# A minibinder against an Oxynema Hpt domain-containing protein

A phenylalanine on one of the target's helices is the landmark of this site, with hydrophobic side chains to one side and acidic ones to the other. The target is an Hpt domain-containing protein from Oxynema, possibly just one domain of it, and the binder has 88 residues. All structures and binding effects here are inferred by computation, not observed.

Target sequence: MFDFERLEEISGGDLEFQREILEAFLEDSRETLVRVRQSWQSQDAGAIADGAHQIKGSSSNVGASSIQKIALELESQAKQGNLTDTLACIEGLEEQLDGVSLFIRERLSA

Starting binder: EEEEEEEEDEELSEETQKRRRKTFKKVVKKFEKFVDKMPEDDDDDDEKEKKKKKRAQRNLAEVKELLKNGDLKKARKLFIKTFLAINR

Modelled complex:
């Protein structure tokens, strides 16, 4: 799910900073995913691929390996015009982002 | 070795801030080296990659200025925005 060595590396071991990074990632990814779902409804495969690419890139940076995998698949399916399979990827990303939200809350309730 | 659960930086606010600044400086320096090695004006580069690098360099210069002025909160916020956007 997460590459914890990467999370520690990017935050310098500062858990408050790590939380700030993950909160920004979550907010940015959810905003992008809303636009991706709208693009799916309008059958705009190019816009789906673009949003998937953005989520893939930012998830790679924060070590969100599970999200990165789904975003890569979503990008690939959209580029092939395979819009039925892209809905499952979109829903999977929504679930994983909810998991990130829970992870952040657990870090704060020490 | 006192047990301070969530107020790890309340006792020695200046010392805690100094430690966080030092840690953040290392993170910024490491990321700056990565950005400096990105493709910039190569025969094969597309225009978007050049813009990404230049924007990141500009933002990191501002991050350093905010750090110099003691504004760690704003420096961290701008760094995070820059960092998340670099591979988008």
């Amino acid at each position: 799910m997460f590459d914890f060595e990467r999370l520690e590396e990017i935050s310098g071991g500062d858990l408050e900073f790590q939380r700030e990074i993950l909160e920004a990632f979550l907010e940015d990814s959810r905003e992008t995913l809303v636009r991706v779902r709208q693009s799916w409804q309008s059958q705009d495969a190019g816009a789906i691929a673009d949003g998937a690419h953005q989520i893939k890139g930012s998830s790679s940076n924060v070590g969100a390996s599970s999200i990165q995998k789904i975003a890569l698949e979503l990008e690939s399916q959209a580029k092939q015009g395979n819009l039925t399979d892209t809905l499952a990827c979109i829903e999977g990303l929504e679930e994983q982002l909810d998991g990130v939200s829970l992870f952040i809350r657990e870090r704060l309730s020490a | 070795e006192e047990e301070e659960e969530e107020e790890e930086d309340e006792e020695l606010s200046e010392e805690t801030q100094k430690r966080r600044r030092k840690t953040f400086k290392k993170v910024v320096k490491k990321f700056e080296k990565f950005v400096d090695k990105m493709p910039e004006d190569d025969d094969d580069d597309d225009e978007k990659e050049k813009k990404k690098k230049k924007r990141a360099q500009r933002n990191l210069a501002e991050v350093k200025e905010l750090l110099k002025n003691g504004d760690l909160k704003k420096a961290r916020k701008l760094f995070i925005k820059t960092f998340l956007a670099i591979n988008r």

In the starting model, the binder's F24, R76, F79 and I80 surround that phenylalanine, the target's F17. The binder's R20 and R76 pair with nearby acids, while F83, L84 and the tail reach the target's F25, Q54 and N61. Each round applies binder mutations to the best design so far and is compared with it.

## Around the target's F17 and its acidic neighbours

Round 1 combines R20→K, I80→N, I86→Q and R88→S, and computed binding goes down sharply. The variant cannot be placed reliably, so its contacts are unknown. The binder's I80 lay against the target's F17, E20 and I21, a largely nonpolar contact that asparagine may suit poorly, though any of the mutations could contribute.

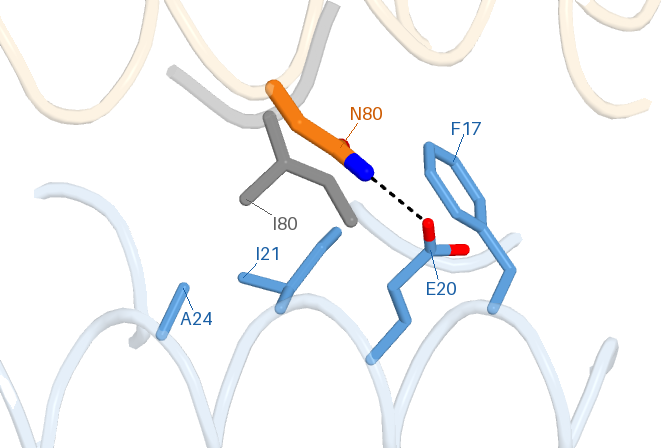
I80→N beside the target's F17, E20, I21 and A24, with the old side chain gray, the new one orange and target residues blue. In every panel, a dashed line is a polar contact in that particular model; the text goes by what most predictions agree on, which may be fewer bonds.

With E6→N, R76→E, I80→P and I86→M in round 2, computed binding again goes far down, and no dependable complex emerges. The binder's R76 formed salt bridges with the target's D14 and E20, which glutamate would tend to repel. Proline at 80 could also disrupt the binder's fourth helix.

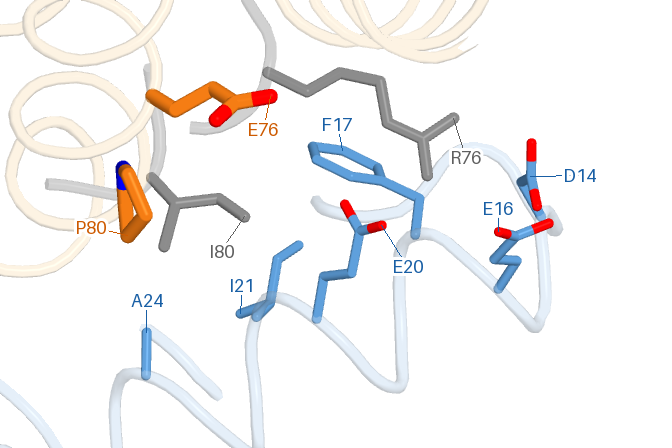
I80→P and R76→E near the target's D14, F17, E20 and I21.

Round 3 makes E6→Y, R20→M, F24→N and R76→K. Computed binding goes down a long way. The binder's M20 lacks arginine's salt bridges to the target's D14 and E16, and N24 only grazes the target's F17. Binder K76 keeps target F17 and E20 but loses D14, while position 6 stays outside the interface. Lost charge pairing and lost aromatic contact are both plausible causes.

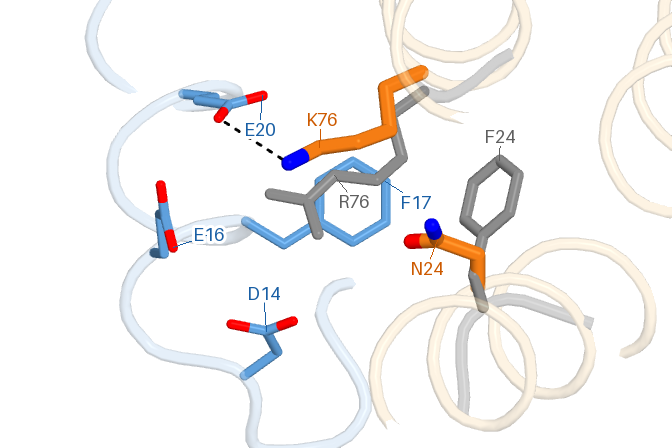
R76→K and F24→N with the target's D14, E16, F17 and E20.

## The binder's fourth helix

E6→Q, R76→N, I80→K and L84→I make up round 4, and computed binding goes down steeply. The binding arrangement is uncertain. Asparagine removes the charge at binder position 76, lysine brings one close to the target's hydrophobic I21, and isoleucine reshapes the side chain that met the target's A24 and F25. Their effects cannot be separated.

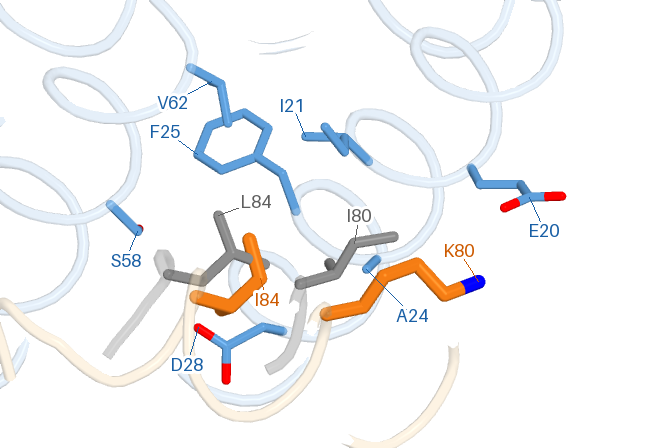
L84→I and I80→K near the target's E20, I21, A24 and F25.

In round 5, R20→N, I80→H, F83→H and N87→T send computed binding far down, with no trustworthy placement. The binder's F83 rested against the target's I10 and N61, and its N87 hydrogen-bonded to N61. Histidines at 80 and 83 make a hydrophobic face more polar, which may be part of the cost.

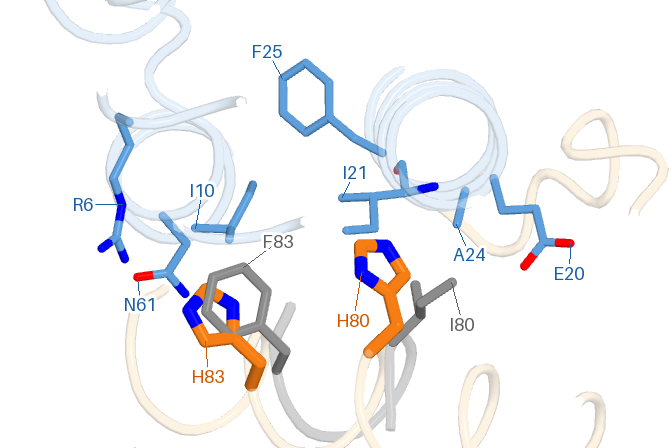
F83→H and I80→H, with the variant laid onto the earlier design's pose, near the target's I10, I21 and N61.

Round 6 brings T23→L, I80→Y, L84→Y and R88→L. Computed binding goes down heavily, and the complex is again unresolved. The binder's T23 sat against the target's G12 and its R88 against Q54. Both become more hydrophobic, while the tyrosines add bulk that may be hard to fit near the target's I21 and F25.

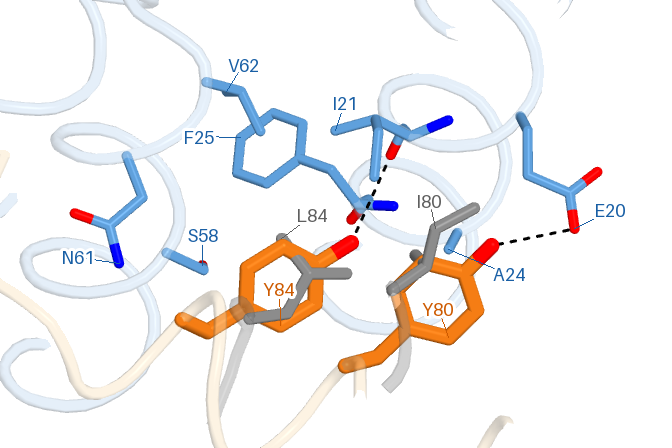
L84→Y and I80→Y beside the target's I21, A24, F25 and S58.

For round 7 the mutations are R76→E, F79→L, I80→V and L84→Q, and computed binding goes down by a wide margin. Without a reliable structure, only chemistry offers clues. The binder's contacts with the target's F17 lose hydrophobic bulk at 79 and 80, the charge at 76 is reversed, and position 84 turns polar.

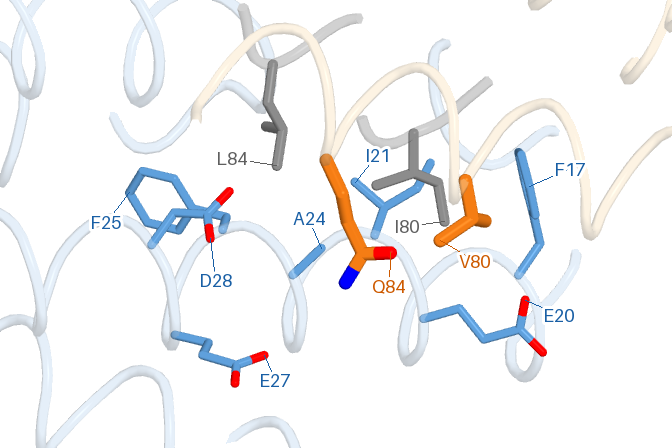
I80→V and L84→Q near the target's F17, I21, A24 and F25.

Round 8 tries R20→D, V27→M, F79→I and F83→Y: computed binding goes down. The binder shifts, and its D20 makes none of arginine's salt bridges. Binder M27 moves from the target's I10 to D14 and F17, I79 still meets F17, and Y83 keeps I10 and the backbone hydrogen bond to N61. The binder's F34 gains target N61, but its T23, F24 and K30 lose target G12, F17 and E9, respectively. An acid facing an acidic patch may encourage the shift.

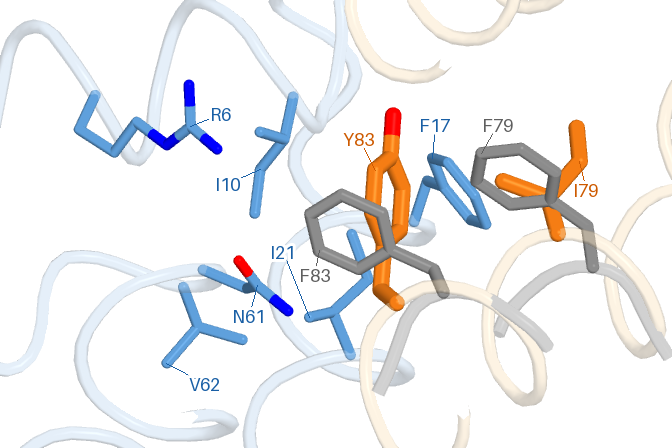
F83→Y and F79→I with the target's I10, F17, I21 and N61.

## The binder's tail and the target's N61

Round 9 makes the single mutation R88→N, and computed binding goes up. Like the arginine, the binder's N88 lies against the target's Q54. The binder's L84 gains the target's S58, while its N87 loosens against G57 and N61 but keeps its hydrogen bond to N61. A shorter, neutral residue may let the tail settle better, although the contacts do not clearly explain the gain. This becomes the best design so far, and N88 is carried forward.

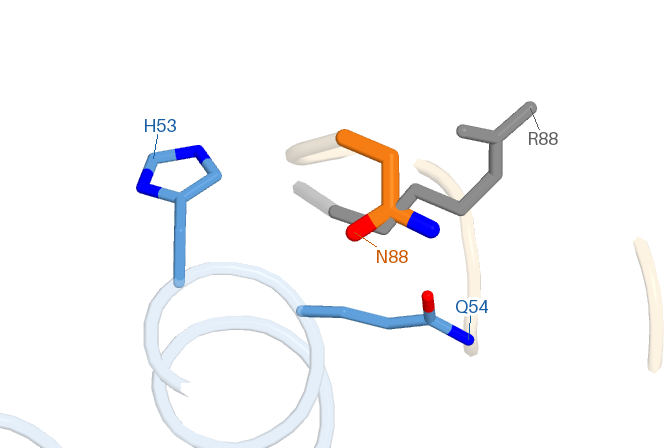
R88→N beside the target's H53 and Q54.

F24→Y, R76→N, I80→F and F83→W follow in round 10, where computed binding goes down sharply. No convincing complex is predicted. Larger side chains could crowd the target's F17 and I10, and asparagine cannot reproduce the salt bridge from the binder's R76 to the target's E20.

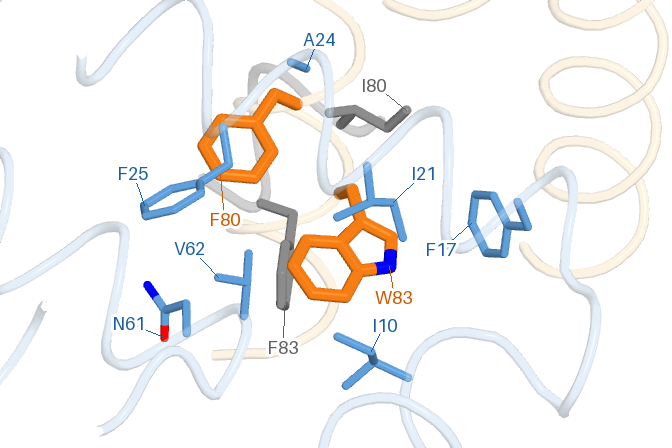
F83→W and I80→F near the target's I10, F17, I21 and N61.

Under K30→M, L84→F, I86→M and N88→W in round 11, computed binding goes down. The binder's M30 still touches the target's E9, but without a salt bridge. Binder F84 leaves target A24 and spreads over I21, F25, S58, N61 and V62, while W88 leaves Q54 for R6, I10 and N61. The binder's M86 gains a backbone hydrogen bond to target N61, and its V27 meets I10 and S11, but N87 loses its hydrogen bond to N61. The added contacts apparently do not repay the lost polar pairings.

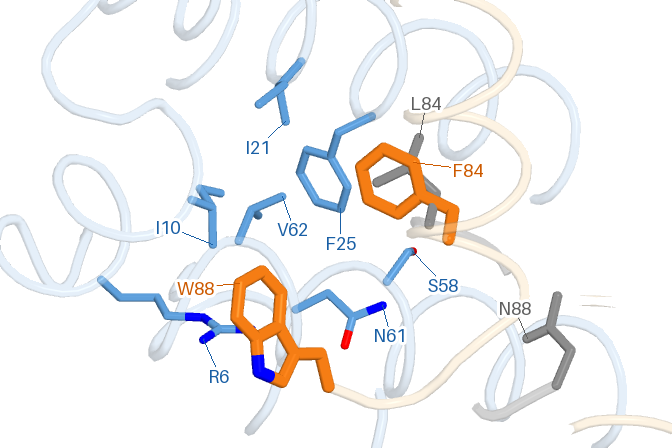
L84→F and N88→W with the target's R6, I10, F25, S58 and N61.

## The binder's outer surface and hydrophobic face

Round 12 changes only E49→A, and computed binding holds about level. Neither side chain at this position in the binder's third helix engages the target, which fits the result. The mutation is not kept.

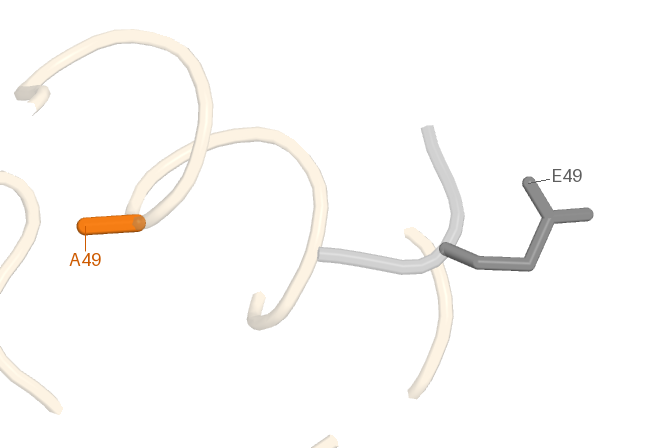
E49→A, with the old binder laid onto the new pose and no target residue close enough to draw.

Round 13 introduces K30→R, I80→L, L84→V and N87→F, and computed binding goes far down. The binder sits differently. Its R30 leaves the target's E9 for S11, D14 and F17, and its L80 slides from F17, E20 and I21 to A24, F25 and D28. Binder V84 loses target A24 and F25, and F87 trades hydrogen bonds to H53 and N61 for contact with R6, I10 and N61. The whole rearrangement may matter more than any one side chain.

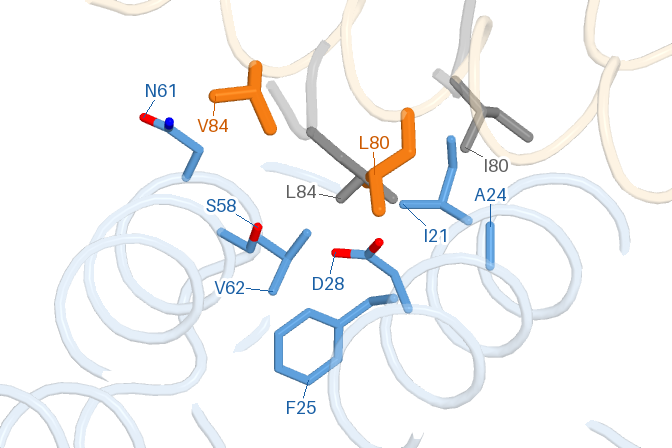
I80→L and L84→V near the target's A24, F25, D28, S58 and N61.

With F31→L, F79→Y, F83→L and I86→L in round 14, computed binding goes up. The binder's Y79 keeps the ring contact with the target's F17 and adds a hydrogen bond to the backbone of I10, plausibly through its hydroxyl. Binder L83 preserves phenylalanine's contacts with target I10 and N61, and L86 rests against N61, which isoleucine only brushed. The binder's L31 stays clear of the target, while V27 gains contact with target I10 and S11. The fit looks closer, but no single mutation can take the credit. All four are carried forward in the new best design so far.

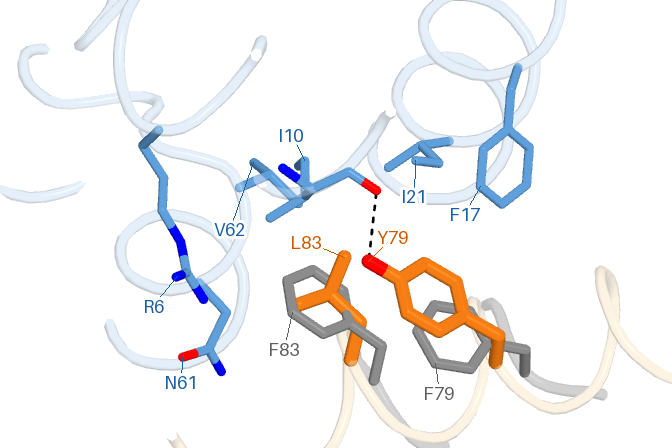
F83→L and F79→Y with the target's I10, F17, I21 and N61.

Round 15 combines F34→Y, I80→T, L83→F and L84→F. Computed binding goes down steeply. The binder's T80 keeps only the target's I21, giving up F17 and E20. Binder F83 lacks the backbone hydrogen bond to target N61, F84 exchanges S58 for I21 and V62, and position 34 stays off the target. The binder's L86 and N88 also let go of target N61 and Q54, suggesting a poorer seat for both helix and tail.

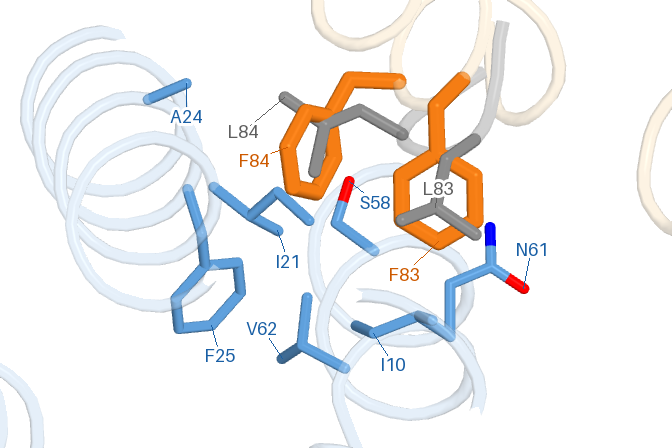
L84→F and L83→F beside the target's I10, F25, N61 and V62.

## The binder's N-terminal region and helical contacts

After E2→A in round 16, computed binding is essentially unchanged. This position in the binder's first helix has no lasting contact with the target before or after, and glutamate stays.

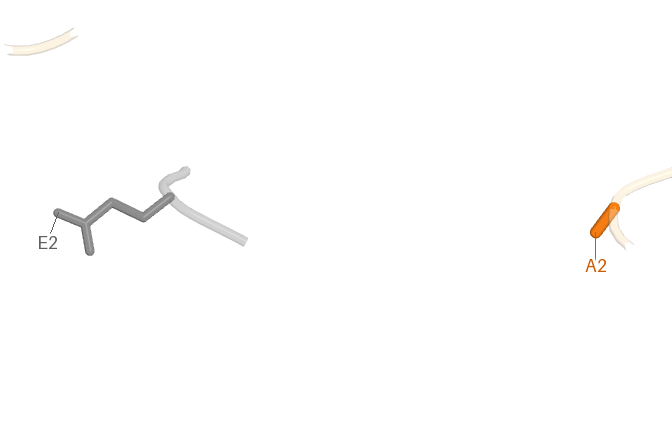
E2→A, with the old binder laid onto the new pose and no target residue near enough to show.

Round 17 tests L84→Y alone, and computed binding goes down sharply. The binder's Y84 retains the target's A24, F25 and S58, adds V62 and hydrogen-bonds to the backbone of I21. However, the binder's L86 loses the target's N61. The ring may be too bulky to leave the tail in place. Phenylalanine here also appears only in variants with lower computed binding, but so do isoleucine, valine and glutamine, all alongside other mutations, so size may not be the whole explanation.

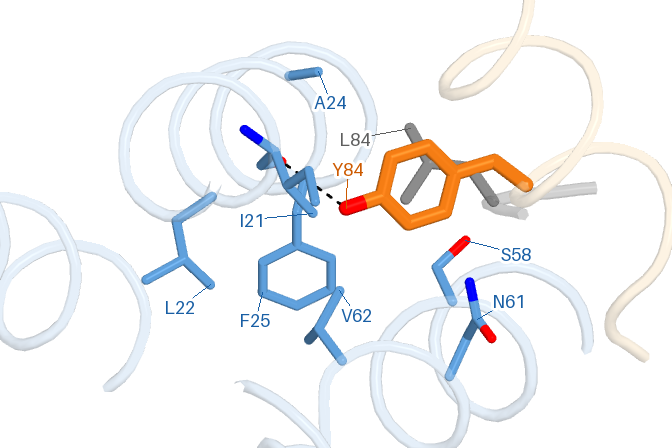
L84→Y with the target's I21, A24, F25, S58 and V62.

S13→P in round 18 leaves computed binding about where it was. This binder loop position stays away from the target. The binder's R20 loses its salt bridge to the target's D14, hinting that this pairing alone is dispensable. Serine is retained.

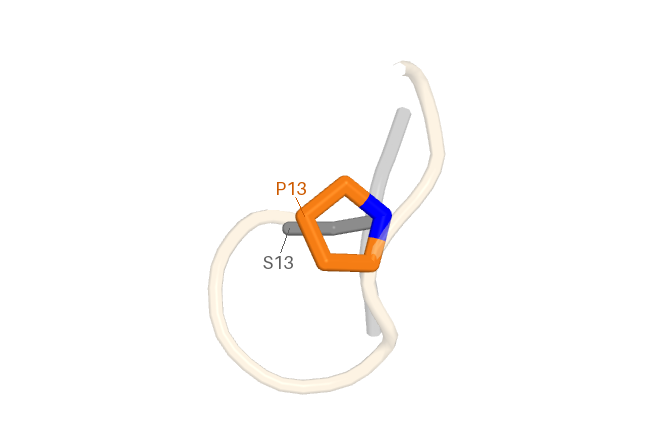
S13→P, with no target residue close enough to be drawn.

In round 19, T23→S, V27→A, I80→L and L86→I take computed binding down. The binder's S23 stays on the target's G12 and hydrogen-bonds to its backbone, L80 keeps isoleucine's partners, and K30 gains contact with target E9. But binder A27 loses the target's I10, and I86 hardly reaches N61. Thinner contact at those two spots is a plausible cause.

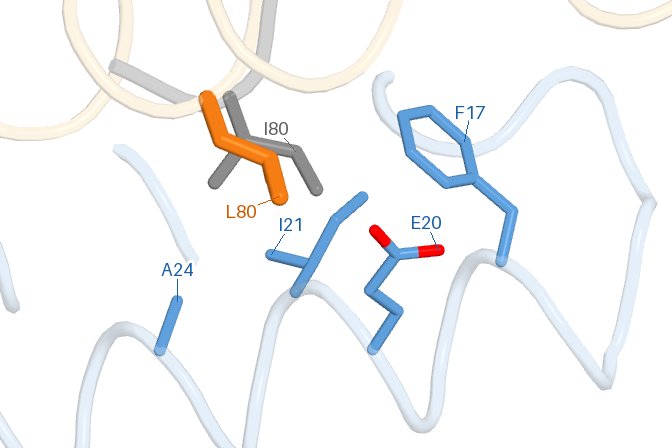
I80→L beside the target's F17, E20, I21 and A24.

## What the target wants from a binder

The best design overall comes from round 14 and carries F31→L, F79→Y, F83→L, I86→L and R88→N. Its computed binding is higher than the starting binder's, and its interface is predicted with confidence.

Final binder: EEEEEEEEDEELSEETQKRRRKTFKKVVKKLEKFVDKMPEDDDDDDEKEKKKKKRAQRNLAEVKELLKNGDLKKARKLYIKTLLALNN

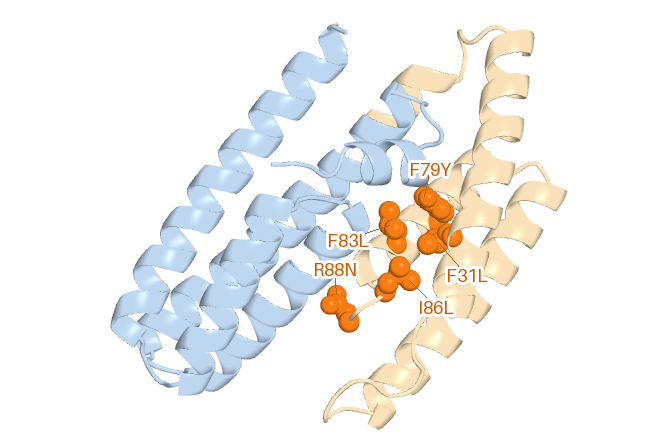
The whole final complex, with the target pale blue, the binder pale orange and side chains that differ from the start as orange spheres.

The predictions favor hydrophobic cover for the target's F17, supplied by the binder's F24, Y79 and I80, with the tyrosine also bonding to the backbone of target I10. Every variant that replaces I80 has lower computed binding, though none changes it alone. Positive side chains at binder positions 20 and 76 suit the target's acidic D14, E16 and E20.

Elsewhere, the predictions favor moderate aliphatic side chains on the binder: V27 against the target's I10 and S11, L83 against I10 and N61, L84 against A24, F25 and S58, and L86 against N61. The binder's tail does best with compact, neutral polar residues, N87 bonding to the target's N61 and N88 resting on Q54. The tested mutations at binder positions 2, 13 and 49 make little difference.

The clearest thing to avoid is tyrosine at binder position 84, which lowers computed binding by itself despite its added contacts. With less certainty, the predictions also argue against acids at binder positions 20 and 76, polar or aromatic residues at 80, and trimming the side chains that cover the target's F17 and I10.